Student: The target is a DUF29 domain-containing protein from Cyanophyceae, possibly just one domain of it.

Its sequence is: MEDLAKNEKRRVRSLLEQIIRHLLLYQYWDLEKQRNTNHCAAEIISFRNQVNEDLSANLRNYLEKNFSIIYSNGLDYVKAKTDLTDLPELCPYTLEQILDKNWLP

The starting design, an 85-residue minibinder, is: QTIEQLLEEAEPQRESLFDEYEKTKKILKQNPSKKLKKELKRLKKEANKLQFAIFALDRLRRERKKKKNKNKKHKKKKKKKKKKQ

Modelled complex:
Amino acid sequence: MEDLAKNEKRRVRSLLEQIIRHLLLYQYWDLEKQRNTNHCAAEIISFRNQVNEDLSANLRNYLEKNFSIIYSNGLDYVKAKTDLTDLPELCPYTLEQILDKNWLP
Amino acid sequence: QTIEQLLEEAEPQRESLFDEYEKTKKILKQNPSKKLKKELKRLKKEANKLQFAIFALDRLRRERKKKKNKNKKHKKKKKKKKKKQ
Repeated sequence: MEDLAKNEKRRVRSLLEQIIRHLLLYQYWDLEKQRNTNHCAAEIISFRNQVNEDLSANLRNYLEKNFSIIYSNGLDYVKAKTDLTDLPELCPYTLEQILDKNWLP
Repeated sequence: QTIEQLLEEAEPQRESLFDEYEKTKKILKQNPSKKLKKELKRLKKEANKLQFAIFALDRLRRERKKKKNKNKKHKKKKKKKKKKQ
């Protein structure tokens, strides 16, 4: 049904934004790195499990098509949450890296 | 040239364009310029082209992995059929 497909796109987009947020915090938020790294790694595992559960070729193409916007939204969240400066404007991660359960920066 | 070789070449180029973009952005922030704004737009466009090329190469690599798994499944099925005879 059309509504179910729209909801799936919203869900995988939101999950990818969550993964990107936590990768940026994991990589760049040094002041509380030890405490944040365990929390961020756990959240990344959880979100990766969820997105990989439902990821069809069509949904992956959707994420690829919207990749720069999804990164920008994740970046804006981290900027608002933290005082971090000099975060990369262009995504430093590949989509393969973001989705890879075994990969961390 | 293999998919892996193409990815190995493309990833550093993308990183270089990203680094140049971020460096130019810092300069523009301190010294506003129409020229630098044009350069940022050009760098972003080139970085995006590389990103989409990398997506395409990753897709081809995944399709090859799928083909490998299919062949393993076929080989298993062939072994099972032979055992029944």

Where do they meet?

Tutor: The binder's first helix lies along a target loop that includes Glu89, Leu90 and Cys91. Its second helix reaches the target's helical residues Arg60, Glu64, Phe67, Leu95 and Glu96. All structures and binding effects here are computed, not measured.

Student: Each variant builds on the best design so far. What does D58Y do to the binder, whose Asp58 sits near the target's like-charged Glu96?

Tutor: It is predicted to bind worse. No reliable pose emerges, so the cause is unclear.

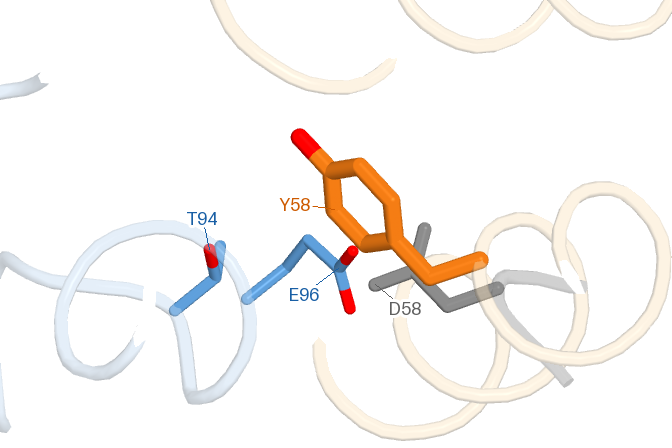
D58Y near the target's Thr94 and Glu96, with the old side chain gray, the new one orange and target residues blue. Throughout, dashed lines are the polar contacts of just the one model drawn; some don't hold up in repeat predictions, and the text doesn't count them.

Student: And K26S? Lys26 has no lasting contact with the target.

Tutor: The prediction is essentially unchanged. Serine makes no lasting contact either.

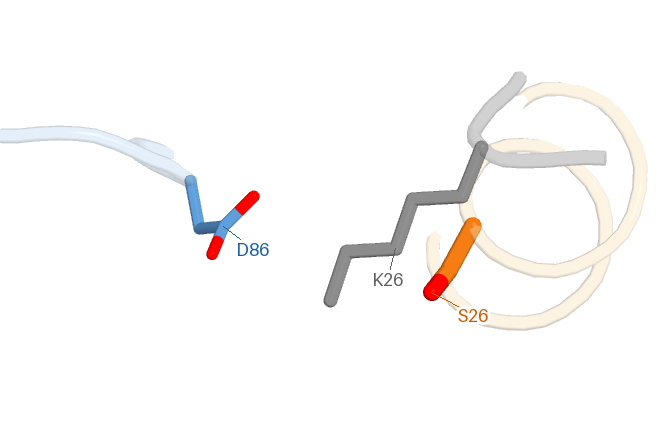
K26S near the target's Asp86.

Student: What about D58P+R62Y? Asp58 neighbors Glu96, while Arg62 lies against the target's Arg60 and forms a salt bridge with its Glu64.

Tutor: The pair comes out behind in the prediction, without a trustworthy pose. Proline may disrupt the helix and tyrosine cannot form a salt bridge, but their effects are inseparable.

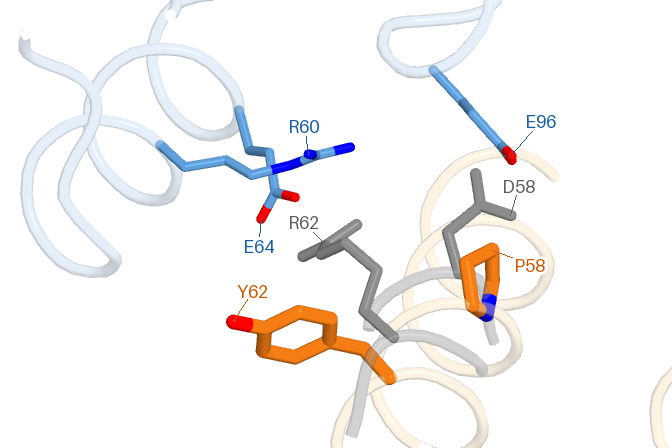
D58P+R62Y overlaid on the earlier design's pose, with the target's Arg60, Glu64 and Glu96.

Student: In Y21H+K25R, Tyr21 rests on the target's Glu89 and Leu90, and Lys25 pairs with Glu89. What happens?

Tutor: The predicted effect is positive, so both mutations are kept. His21 retains tyrosine's partners, Arg25 forms a salt bridge with the target's Asp86, and the binder's Lys29 hydrogen-bonds to the target's Thr85 backbone. Engaging more of the loop may help, though neither mutation can take sole credit.

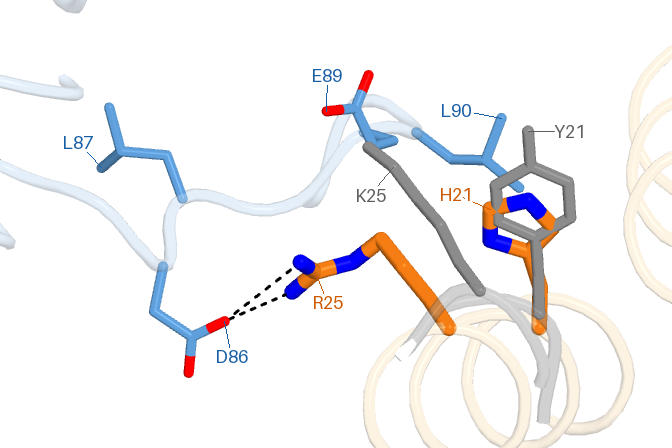
Y21H+K25R with the target's Asp86, Leu87, Glu89 and Leu90.

Student: How does F18V fare? Phe18 leans on the target's Leu90.

Tutor: It is predicted to bind better and joins the best design so far. Val18 still meets Leu90, while the binder's Lys26 and Gln51 now reach the target's Asp86 and Phe67, respectively. The smaller side chain may let both helices settle closer.

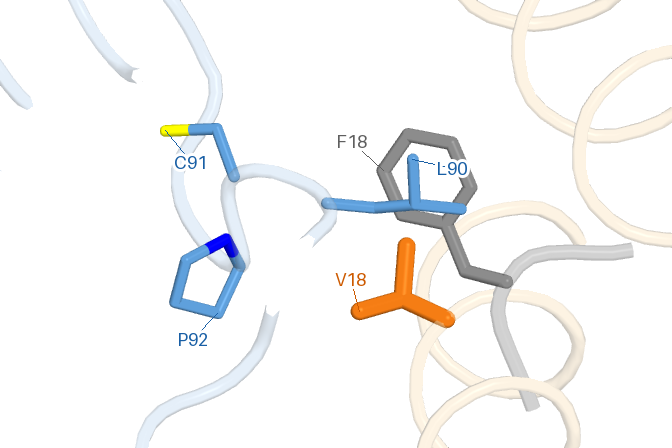
F18V with the target's Leu90, Cys91 and Pro92.

Student: And R25K+R59H? Arg25 now touches the target's Glu89 and hydrogen-bonds to its Leu87 backbone; Arg59 pairs with its Glu64.

Tutor: They come out level in the prediction and are not kept. Lys25 bridges to Glu89, near the target's like-charged Lys79, while His59 has no persistent contact. One salt bridge may offset the other's loss.

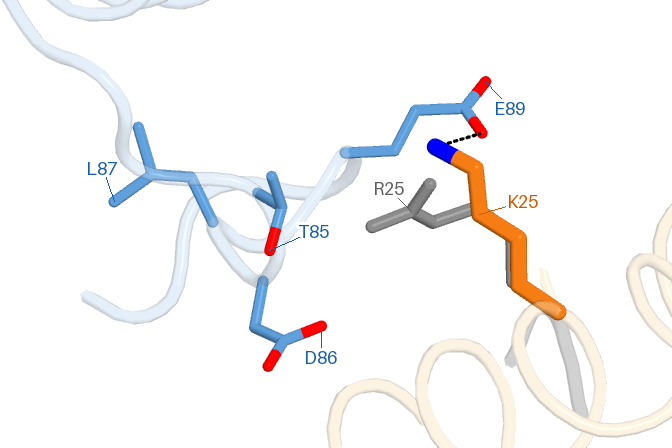
R25K with the target's Thr85, Asp86, Leu87 and Glu89.

Student: What of E11D+R62F? Glu11 is near the target's like-charged Glu96, and Arg62 contacts Arg60 and Glu64.

Tutor: The predicted effect is negative. Asp11 grazes the target's Thr94, and Phe62 rests on its Ser56, Ala57 and Arg60. Losing the salt bridge to Glu64 could be responsible, but so could the other mutation.

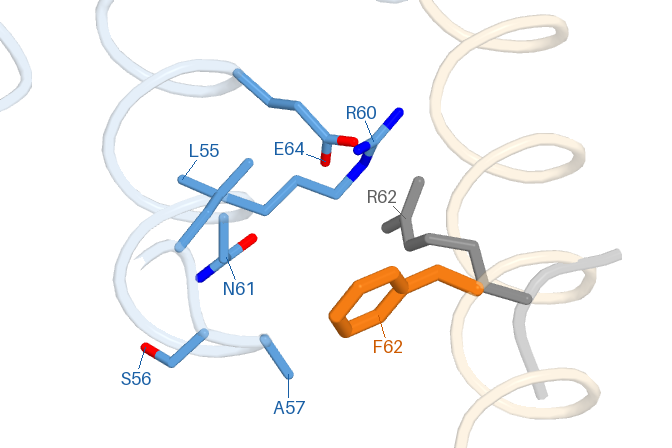
R62F with the target's Leu55, Ser56, Ala57, Arg60, Asn61 and Glu64.

Student: Take F55I+D58E. Phe55 covers the target's Glu64, Phe67 and Leu95, and Asp58 is close to Glu96.

Tutor: This variant is predicted to bind worse. Ile55 keeps only Glu64, and Glu58 presses against Glu96. Lost hydrophobic contact and charge repulsion are both plausible causes.

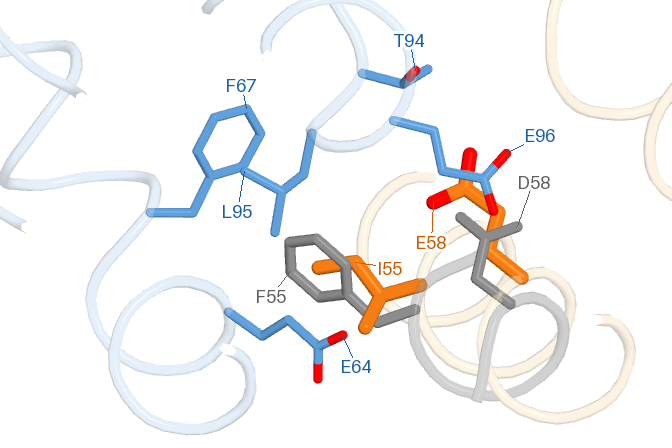
F55I+D58E with the target's Glu64, Phe67, Thr94, Leu95 and Glu96.

Student: With Lys26 now touching the target's Asp86, what does K26H do?

Tutor: Predicted binding hardly moves. His26 only brushes Asp86, suggesting that this contact matters little.

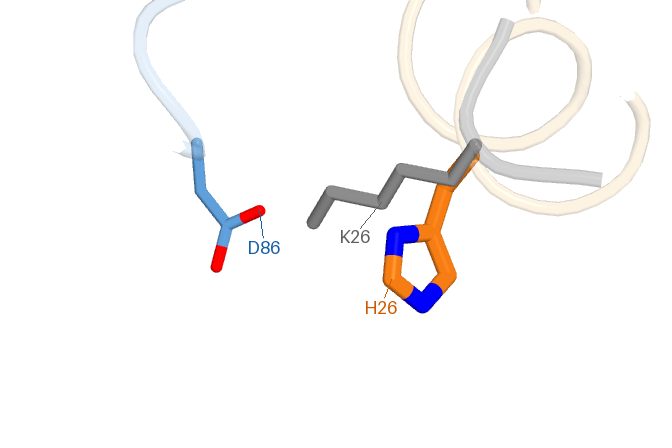
K26H beside the target's Asp86.

Student: And K44R, where the lysine lies against the target's Leu90?

Tutor: The predicted effect is neutral, so lysine stays. Arg44 keeps Leu90 and adds a salt bridge to Glu89. Such pairs may gain little when water competes for the charges.

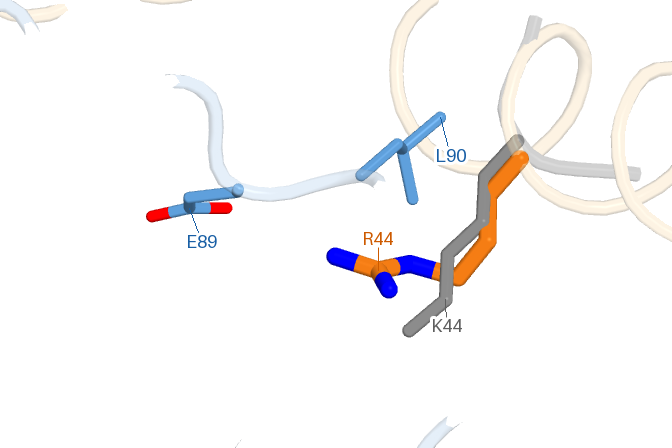
K44R with the target's Glu89 and Leu90.

Student: Ala47 just skims the target's Leu90. What about A47R?

Tutor: It comes out far behind in the prediction. There is no dependable pose, so crowding by the long, charged side chain is only a guess.

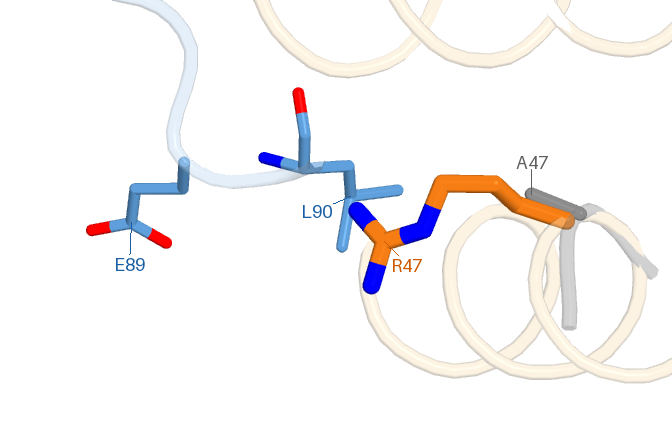
A47R overlaid on the earlier design's pose, with the target's Glu89 and Leu90.

Student: How about R59M, replacing the arginine paired with the target's Glu64?

Tutor: The predicted effect is strongly negative. Met59 scarcely reaches the target's Asn61 and Glu64, and the binder's Asp58 now pairs with Arg60 but also nears the like-charged Glu64. The lost salt bridge may contribute, yet R25K+R59H tolerated that loss, so the explanation is incomplete.

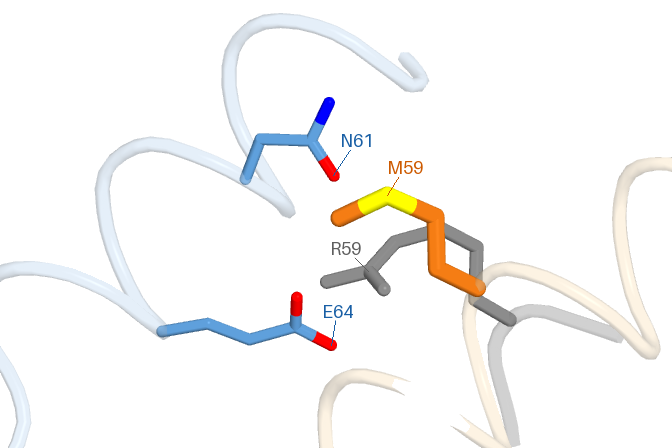
R59M with the target's Asn61 and Glu64.

Student: Arg14 hydrogen-bonds to the backbone of the target's Cys91. What does R14W give?

Tutor: A design predicted to bind much worse. Trp14 spreads over the target's Cys91, Pro92, Tyr93 and Thr94 but loses the hydrogen bond. That broader contact apparently cannot replace a well-placed polar one.

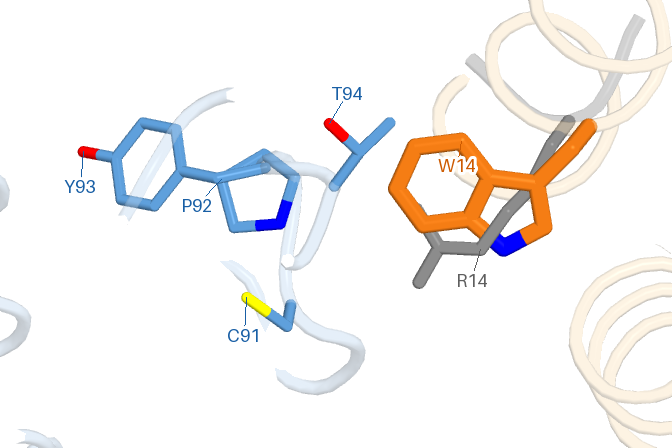
R14W with the target's Cys91, Pro92, Tyr93 and Thr94.

Student: And E22Y? Glu22 sits near the target's Asp86, another acid.

Tutor: It comes out ahead in the prediction and is carried forward. Tyr22 hydrogen-bonds to the Asp86 backbone and lies across Asp86, Leu87 and Pro88, while the binder's Arg25 trades its Leu87 hydrogen bond for a Glu89 salt bridge. Replacing repulsion with a ring that fits the loop probably helps.

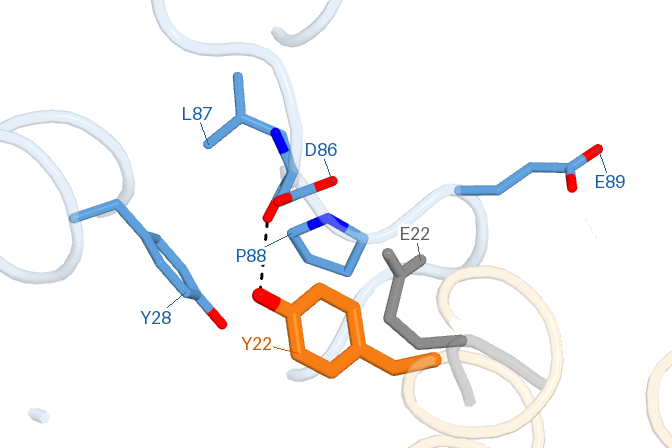
E22Y with the target's Tyr28, Asp86, Leu87, Pro88 and Glu89.

Student: What about F55M, at the ring covering the target's Glu64, Phe67 and Leu95?

Tutor: Binding is predicted to be worse. Met55 keeps those partners, though the binder's Arg62 loses a hydrogen bond to the target's Asn61. A flat, rigid ring may suit this patch better than a flexible chain.

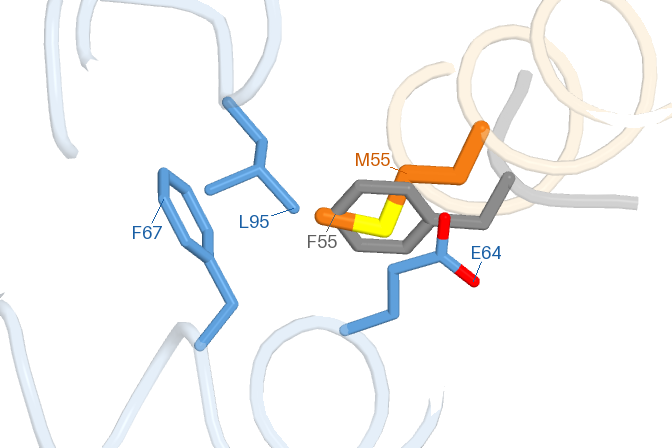
F55M with the target's Glu64, Phe67 and Leu95.

Student: His21 rests on the target's Leu90. How does H21F compare?

Tutor: It falls far behind in the prediction. Phe21 touches Glu89 and Leu90, but the binder's Tyr22 leaves Asp86 and its Val18 loses contact with Pro92. The larger ring may shift how the helix sits on the loop.

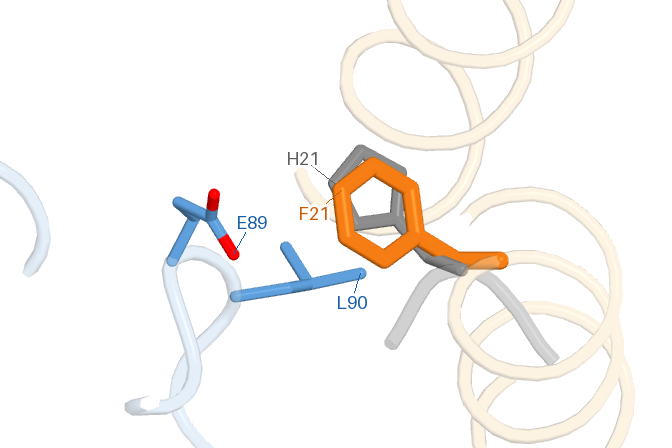
H21F with the target's Glu89 and Leu90.

Student: And A47S+R59D? Ala47 lightly touches Leu90, and Arg59 bridges to Glu64.

Tutor: They are predicted to bind far worse, with no credible pose. Asp59 could repel the target's Glu64, but serine's share is unknown.

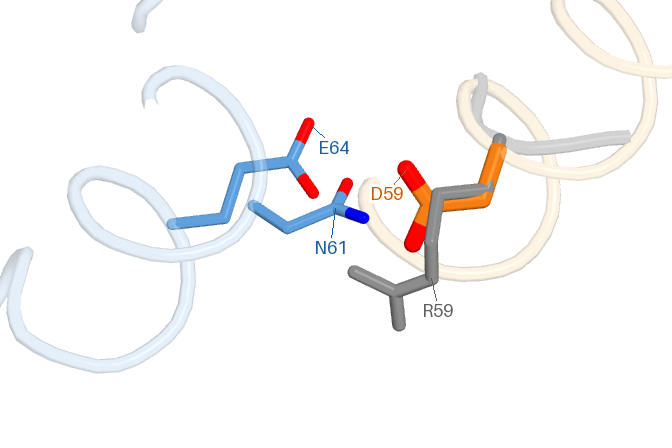
R59D overlaid on the earlier design's pose, with the target's Asn61 and Glu64.

Student: Which design is best overall?

Tutor: F18V+Y21H+E22Y+K25R, predicted to bind far better than the start, with a confidently modelled interface.

Its sequence is: QTIEQLLEEAEPQRESLVDEHYKTRKILKQNPSKKLKKELKRLKKEANKLQFAIFALDRLRRERKKKKNKNKKHKKKKKKKKKKQ

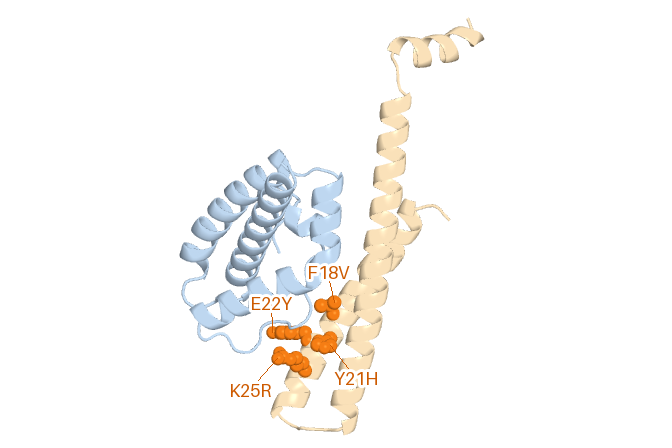
The final complex, with the target pale blue, the binder pale orange and side chains differing from the start as orange spheres.

Student: So what does this target want from a binder?

Tutor: Along the target's loop, the predictions favor Arg14 for hydrogen bonding to Cys91, compact Val18 and His21 against Leu90, and aromatic Tyr22 across Asp86 to Pro88. A positive side chain at binder position 25 suits this acidic stretch. On the second helix, they favor Phe55 over the target's Phe67 and Leu95, and retaining Arg59 and Arg62 opposite Glu64, though only the former was changed alone. Binder positions 26 and 44 tolerate the replacements tried.

The predictions disfavor phenylalanine at binder positions 18 and 21, tryptophan at 14, glutamate at 22, arginine at 47, tyrosine at 58 and methionine at 55 or 59. Extra bulk or another salt bridge does not by itself improve predicted binding.